Student: The target is small ribosomal subunit protein bS6 from Candidatus Blackburnbacteria: MRQYELTTVLAGDITDAQQKKFTDKLEKLVGSLGGNVEKTDFWGKKTLAYSIKKSTSGVYYSLSVNLPEDQASVLNREVELDEEVLRHLLVVSEGKLQAPNSKKQTKEERIEEQPKRERKTTKKTK

The starting design is a 63-residue minibinder: GLLREAAEMVFRFLTHGSPEELEALLARFESILNGGGLSPSERRTIESAIEIAREALEAARRQ

Predicted complex (target, then binder):
């Protein structure tokens, strides 16, 4: 079981309903593969520097996922096949330091990268 | 670390990268890939990032 971060860029004209279908599909898929989605971050809609499949903007989602290593290729392929996904990247998380899901509260967004202490420690210790 | 930074750079370039920056990024990813020490999953991640960056570069050059 490894931690992954799945970053996806969805077609810029995707509707809110289609976005929910996408995130729901991923949650079910990951669960069926023996994992779970820990967090889904909406990064917003952004103008693309270059057109992709005739889209000039994209809707960005980043998902933190726990998944058996031998299932990562299955998840990757299923995301690749989704027609609304312009681009995606499945990255092994560094998964070290503190638990990112400590008492999650509304006033802080950086649960996953907090008080840790390496180079970001240079940021937060100062 | 390195793989997460690579992913962030790839997606940043989709919003405001130049062909020159994409070419530099590709060289960097290829260096990482050739350096070894990656798990099969990590290797697949870098290969996917390379594919994305190449497609973005080609699309930028056609415009």
């Amino acid at each position: 079981m490894r931690q992954y971060e799945l970053t996806t860029v969805l077609a810029g004209d995707i509707t809110d309903a289609q976005q929910k279908k996408f995130t729901d599909k991923l949650e079910k898929l990951v669960g069926s593969l023996g994992g779970n989605v820990e967090k889904t971050d909406f990064w917003g809609k952004k103008t693309l520097a270059y057109s992709i499949k005739k889209s000039t903007s994209g809707v960005y989602y980043s998902l933190s996922v726990n998944l058996p290593e031998d299932q990562a290729s299955v998840l990757n392929r299923e995301v690749e096949l989704d027609e609304e996904v312009l681009r995606h990247l499945l990255v092994v998380s560094e998964g070290k330091l503190q638990a990112p899901n400590s008492k999650k509260q509304t006033k802080e967004e950086r649960i996953e990268e907090q008080p840790k202490r390496e180079r970001k420690t240079t940021k937060k210790t100062k | 670390g390195l793989l997460r930074e690579a992913a962030e750079m790839v997606f940043r370039f989709l919003t405001h990268g130049s062909p020159e920056e994409l070419e530099a990024l590709l060289a960097r990813f290829e260096s990482i890939l050739n350096g070894g020490g990656l798990s099969p999953s990590e290797r697949r991640t870098i290969e996917s990032a390379i594919e994305i960056a190449r497609e973005a570069l080609e699309a930028a050059r056609r415009q």

Where is the site?

Tutor: It spans a face of the target's strands and the loop from L48 to I52. Every structure and outcome here comes from computational prediction, with no laboratory measurement. The starting design has no reliable placement, so its contacts are unknown.

Student: What does E42I+A60E do, in the binder's third helix?

Tutor: It ranks worse than the start. The binder still has no dependable position, so contacts cannot explain why.

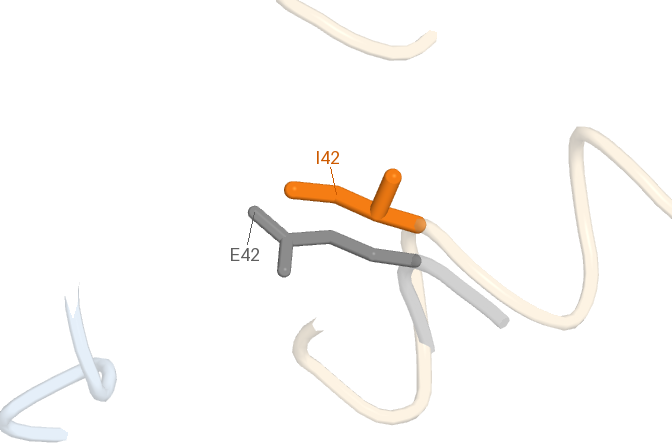
E42I, with no target residue near enough to draw; close-ups show old side chains in gray, new ones in orange and target residues in blue. Here and below, any dashes link polar atoms that lie close in one sampled model; only those that persist from model to model count as bonds in the text.

Student: And H16I+S48G, in the first and third helices?

Tutor: That scores below the start, with placement still uncertain. Glycine might loosen the third helix.

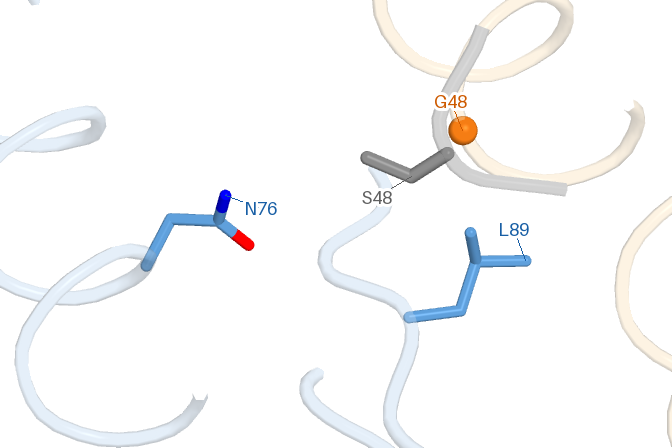
S48G with target N76 and L89.

Student: A7F+A60W puts aromatic rings in those same helices.

Tutor: The calculation disfavors it. The added bulk yields no convincing binding mode.

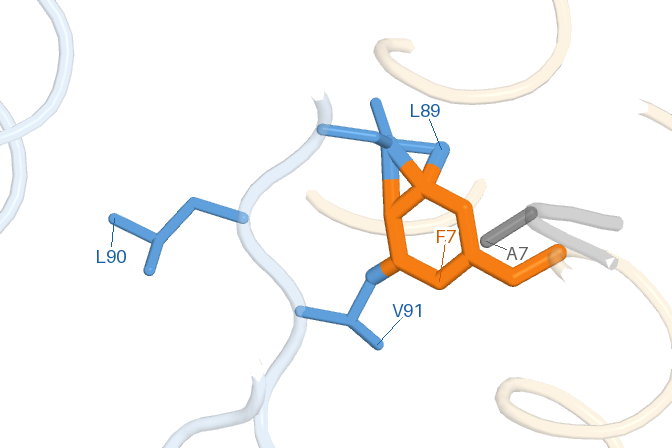
A7F with target L89, L90 and V91.

Student: What about F11T+F13L, removing rings from the first helix?

Tutor: It ranks lower than the start. Its position is unresolved, leaving the cause unclear.

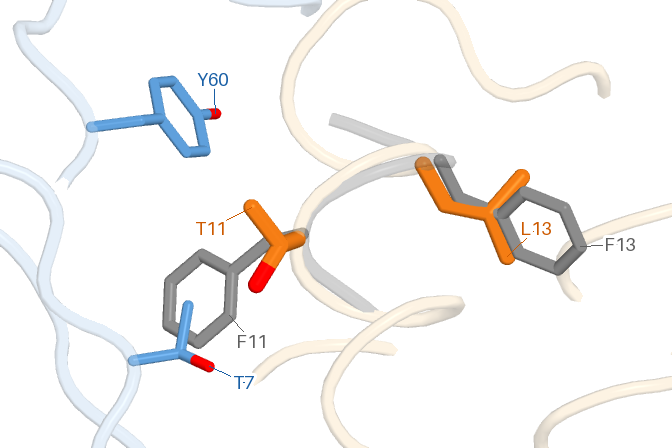
F11T and F13L with target T7 and Y60.

Student: How does A7G+A60T fare?

Tutor: It is predicted to bind more weakly than the start, again without a trustworthy placement. Both new residues suit helices less than alanine does, which may contribute.

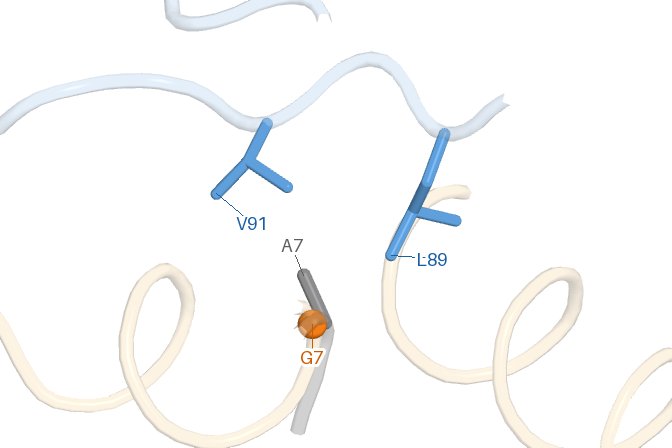
A7G with target L89 and V91.

Student: A7S+E8R adds a hydroxyl and reverses a charge in the first helix.

Tutor: It ranks better and becomes the running best, now with a defined position. S7 rests against target V91, while R8 forms a salt bridge with target E5 and lies against target W43. Replacing an acid with a base near E5 plausibly helps, though neither mutation appears alone.

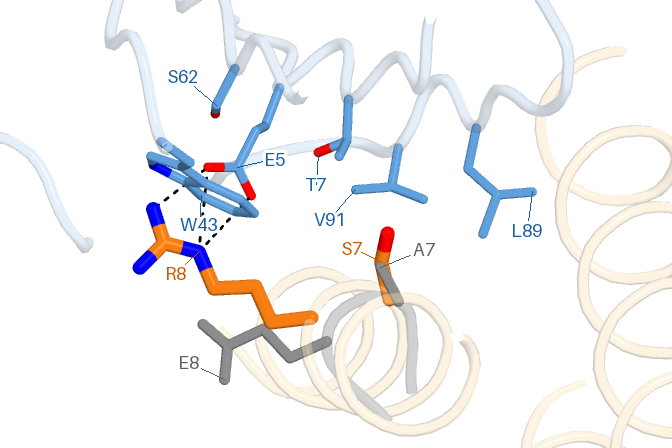
A7S and E8R with target E5, W43 and V91.

Student: From there, R8M+V10I? R8 has those contacts, and V10 touches target L89.

Tutor: This scores below the running best. Neither new residue keeps a steady contact, and the first helix loses other packing against target E5, R87 and V91. Methionine cannot form the salt bridge, which may have anchored that helix.

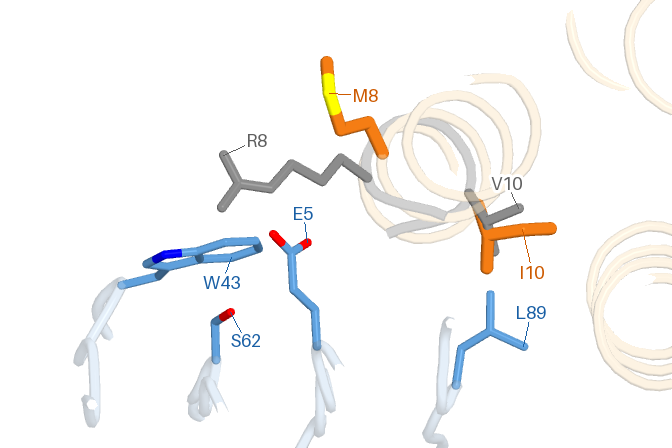
R8M and V10I with target E5, W43 and L89.

Student: What of S39Y+E55M? S39, in a loop, has no lasting target contact; E55, in the third helix, pairs with target R87.

Tutor: It ranks worse, and the placement becomes uncertain. Losing the acid opposite R87 is a likely reason, but the tyrosine could also matter.

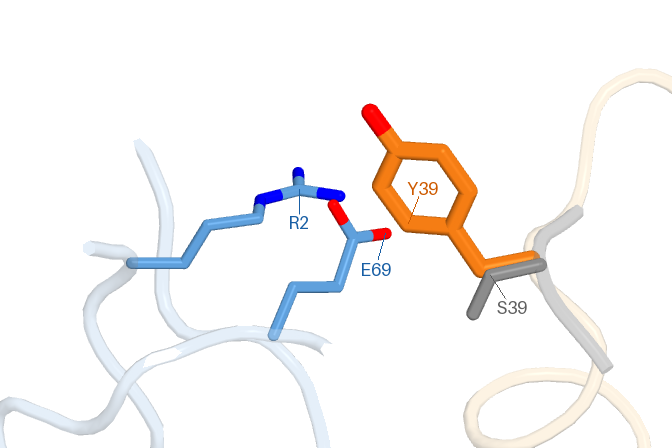
S39Y, overlaid on the earlier design's pose, with target R2 and E69.

Student: T45V+A59K is in the third helix. T45 hydrogen-bonds to the backbone of target L90 and touches target V91; A59 meets target Y50.

Tutor: The pair is disfavored by the calculation. The V91 and Y50 contacts survive, but valine lacks the hydrogen-bonding hydroxyl, and K59 brings positive charge near target R87. Either could be costly.

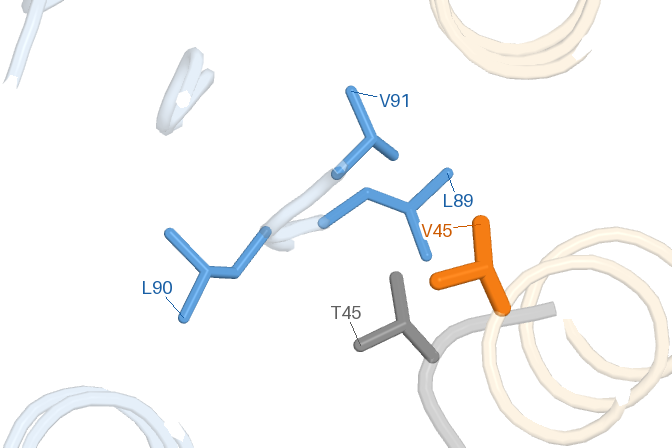
T45V with target L89, L90 and V91.

Student: And R4K+E42L? R4, in the first helix, lies along target E5 in a salt bridge, near the like charge of target K96. E42 has no steady contact.

Tutor: It ranks lower and loses its defined position. Lysine keeps the charge, so arginine's reach or shape may matter, unless L42 is responsible.

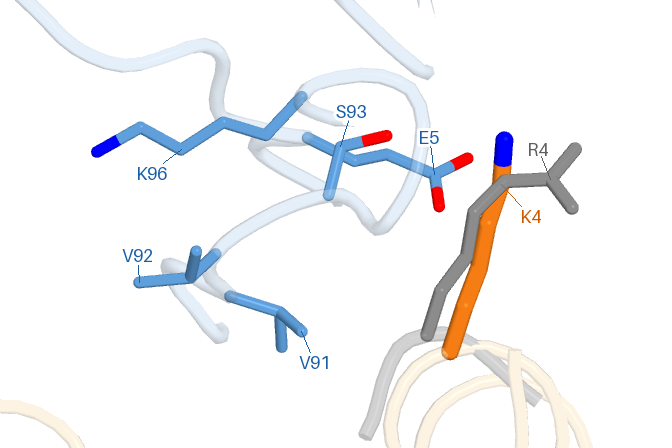
R4K with target E5, V91 and K96.

Student: R4Y+T15Q+Q63W changes that arginine again. T15, also in the first helix, touches target K46 and Y60, and the terminal Q63 grazes target A49.

Tutor: Predicted binding is weaker. Y4 contacts target E5 and V91 without a salt bridge. Q15 keeps the old contacts and adds a backbone-to-backbone hydrogen bond with A49, which W63 only brushes. Binder S7 and V10 lose their packing. As with lysine, giving up arginine's particular pairing with E5 may hurt.

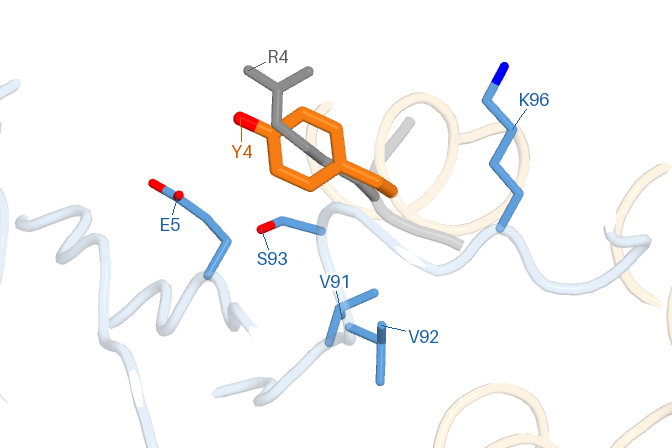
R4Y with target E5, V91 and K96.

Student: What about R8A+L14Y? R8 pairs with target E5 beside W43. L14, in the same helix, nestles against target Y50 and R87 and shares a backbone hydrogen bond with target A49.

Tutor: That ranks far worse, with no reliable placement. Alanine removes the salt bridge, and tyrosine may be too large for the leucine's space.

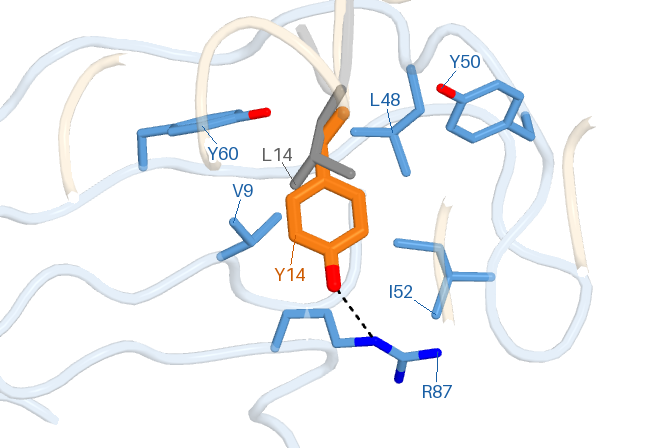
L14Y with target V9, L48, Y50, Y60 and R87.

Student: And E42G+I52A, in the third helix? E42 holds no contact, while binder I52 sits against target R87 and L89.

Tutor: It scores far below the running best, and its position becomes doubtful. Alanine probably leaves a gap over L89, and glycine may weaken the helix.

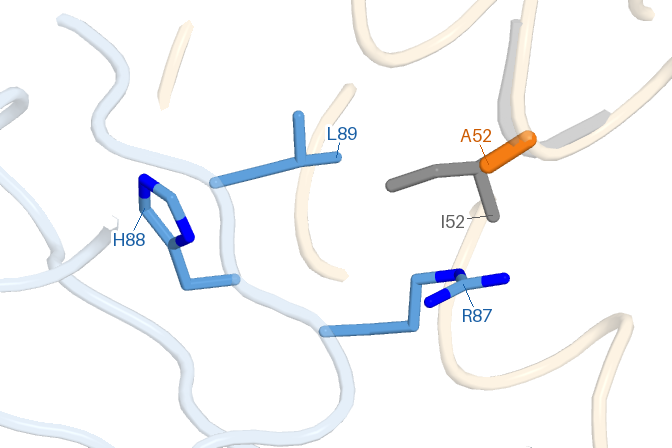
I52A, overlaid on the earlier design's pose, with target R87, H88 and L89.

Student: L3N+S31R+A59L has a mutation in each helix. L3 skims target V91 and V92, S31 has no steady contact, and A59 touches target Y50.

Tutor: It ranks far higher and becomes the running best. N3 lies against V91 and hydrogen-bonds to the V92 backbone, L59 meets Y50, and R31 makes no lasting contact. Binder S41 and Q63 gain packing on V92 and Y50, respectively. Meanwhile binder V10 leaves target L89, binder I52 leaves target R87, and T45 loses its hydrogen bond. The new backbone bond and a larger nonpolar group beside Y50 may both help, but their shares are unknown.

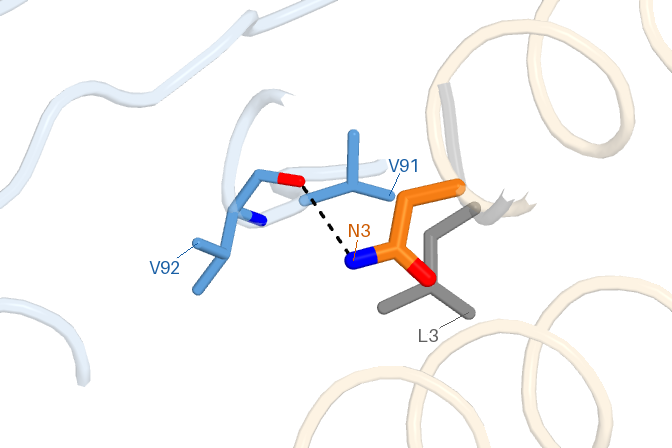
L3N with target V91 and V92.

Student: Building on that, F13M+A56D? F13, in the first helix, grazes target A49; A56, in the third, touches target Y50.

Tutor: It is predicted to bind more tightly, making it the running best. D56 stays against Y50, hydrogen-bonds to it and forms a salt bridge with target R87. M13 only brushes A49 and Y50. Binder L59 now reaches target I52, while S7 loses target V91. An acid serving both Y50 and R87 is the likelier explanation, though it is not isolated.

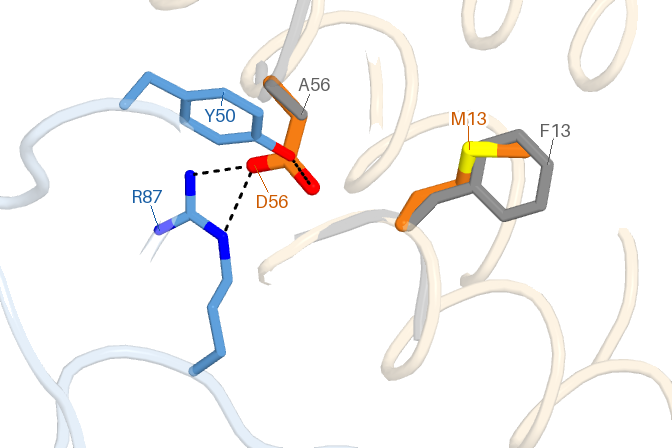
A56D and F13M with target Y50 and R87.

Student: What does F11M+N34R do? F11, in the first helix, lies among target T7, V9, Y60, R87, H88 and L89, with its backbone hydrogen-bonded to Y60. N34, in the second, has no steady contact.

Tutor: It ranks worse. M11 keeps the hydrogen bond but loses packing against V9 and Y60, and R34 finds no lasting partner. The broad ring probably fills this patch better than a slender side chain.

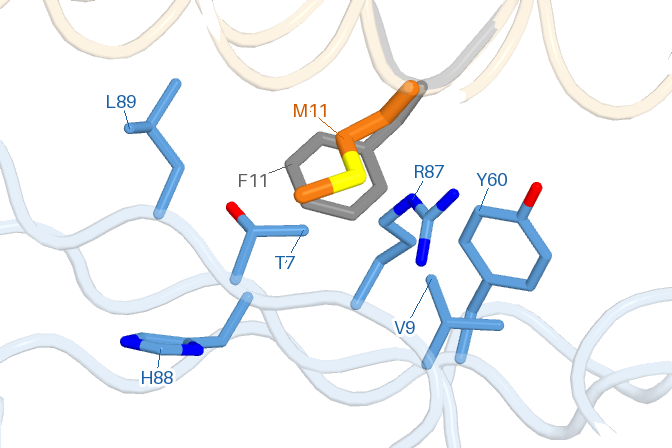
F11M with target T7, V9, Y60, R87, H88 and L89.

Student: Which design is best overall?

Tutor: The one carrying A7S+E8R, L3N+S31R+A59L and F13M+A56D. It ranks far better than the start, with a confidently predicted interface: GLNREASRMVFRMLTHGSPEELEALLARFERILNGGGLSPSERRTIESAIEIAREDLELARRQ

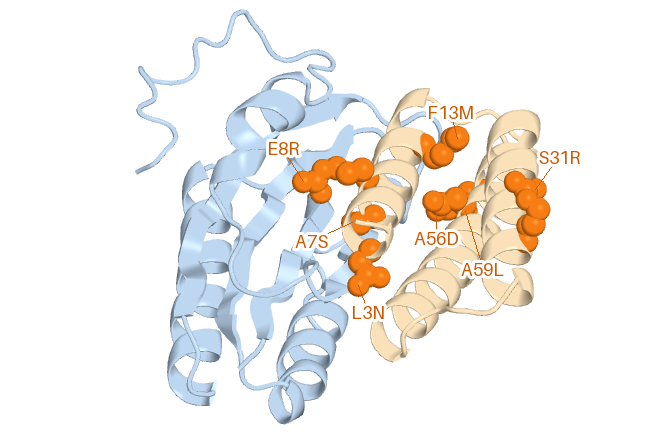
The final complex, with the target pale blue, the binder pale orange and side chains that differ from the start as orange spheres.

Student: So what does this target want from a binder?

Tutor: The predictions favor arginines at binder positions 4 and 8 facing target E5, and acids at 55 and 56 facing target R87, with D56 also bonding to target Y50. Between these charged groups, they favor nonpolar packing: phenylalanine at 11 on the strands, leucine at 14 against Y50 and R87, and isoleucine at 52 over target L89. At the edges, leucine at 59 meets Y50, and asparagine at 3 bonds to the target's V92 backbone.

They disfavor designs that remove those charges, put lysine at 59 near R87, shrink binder residues 11 or 52, or enlarge 14. Since every design combines mutations, each single-position preference remains an inference.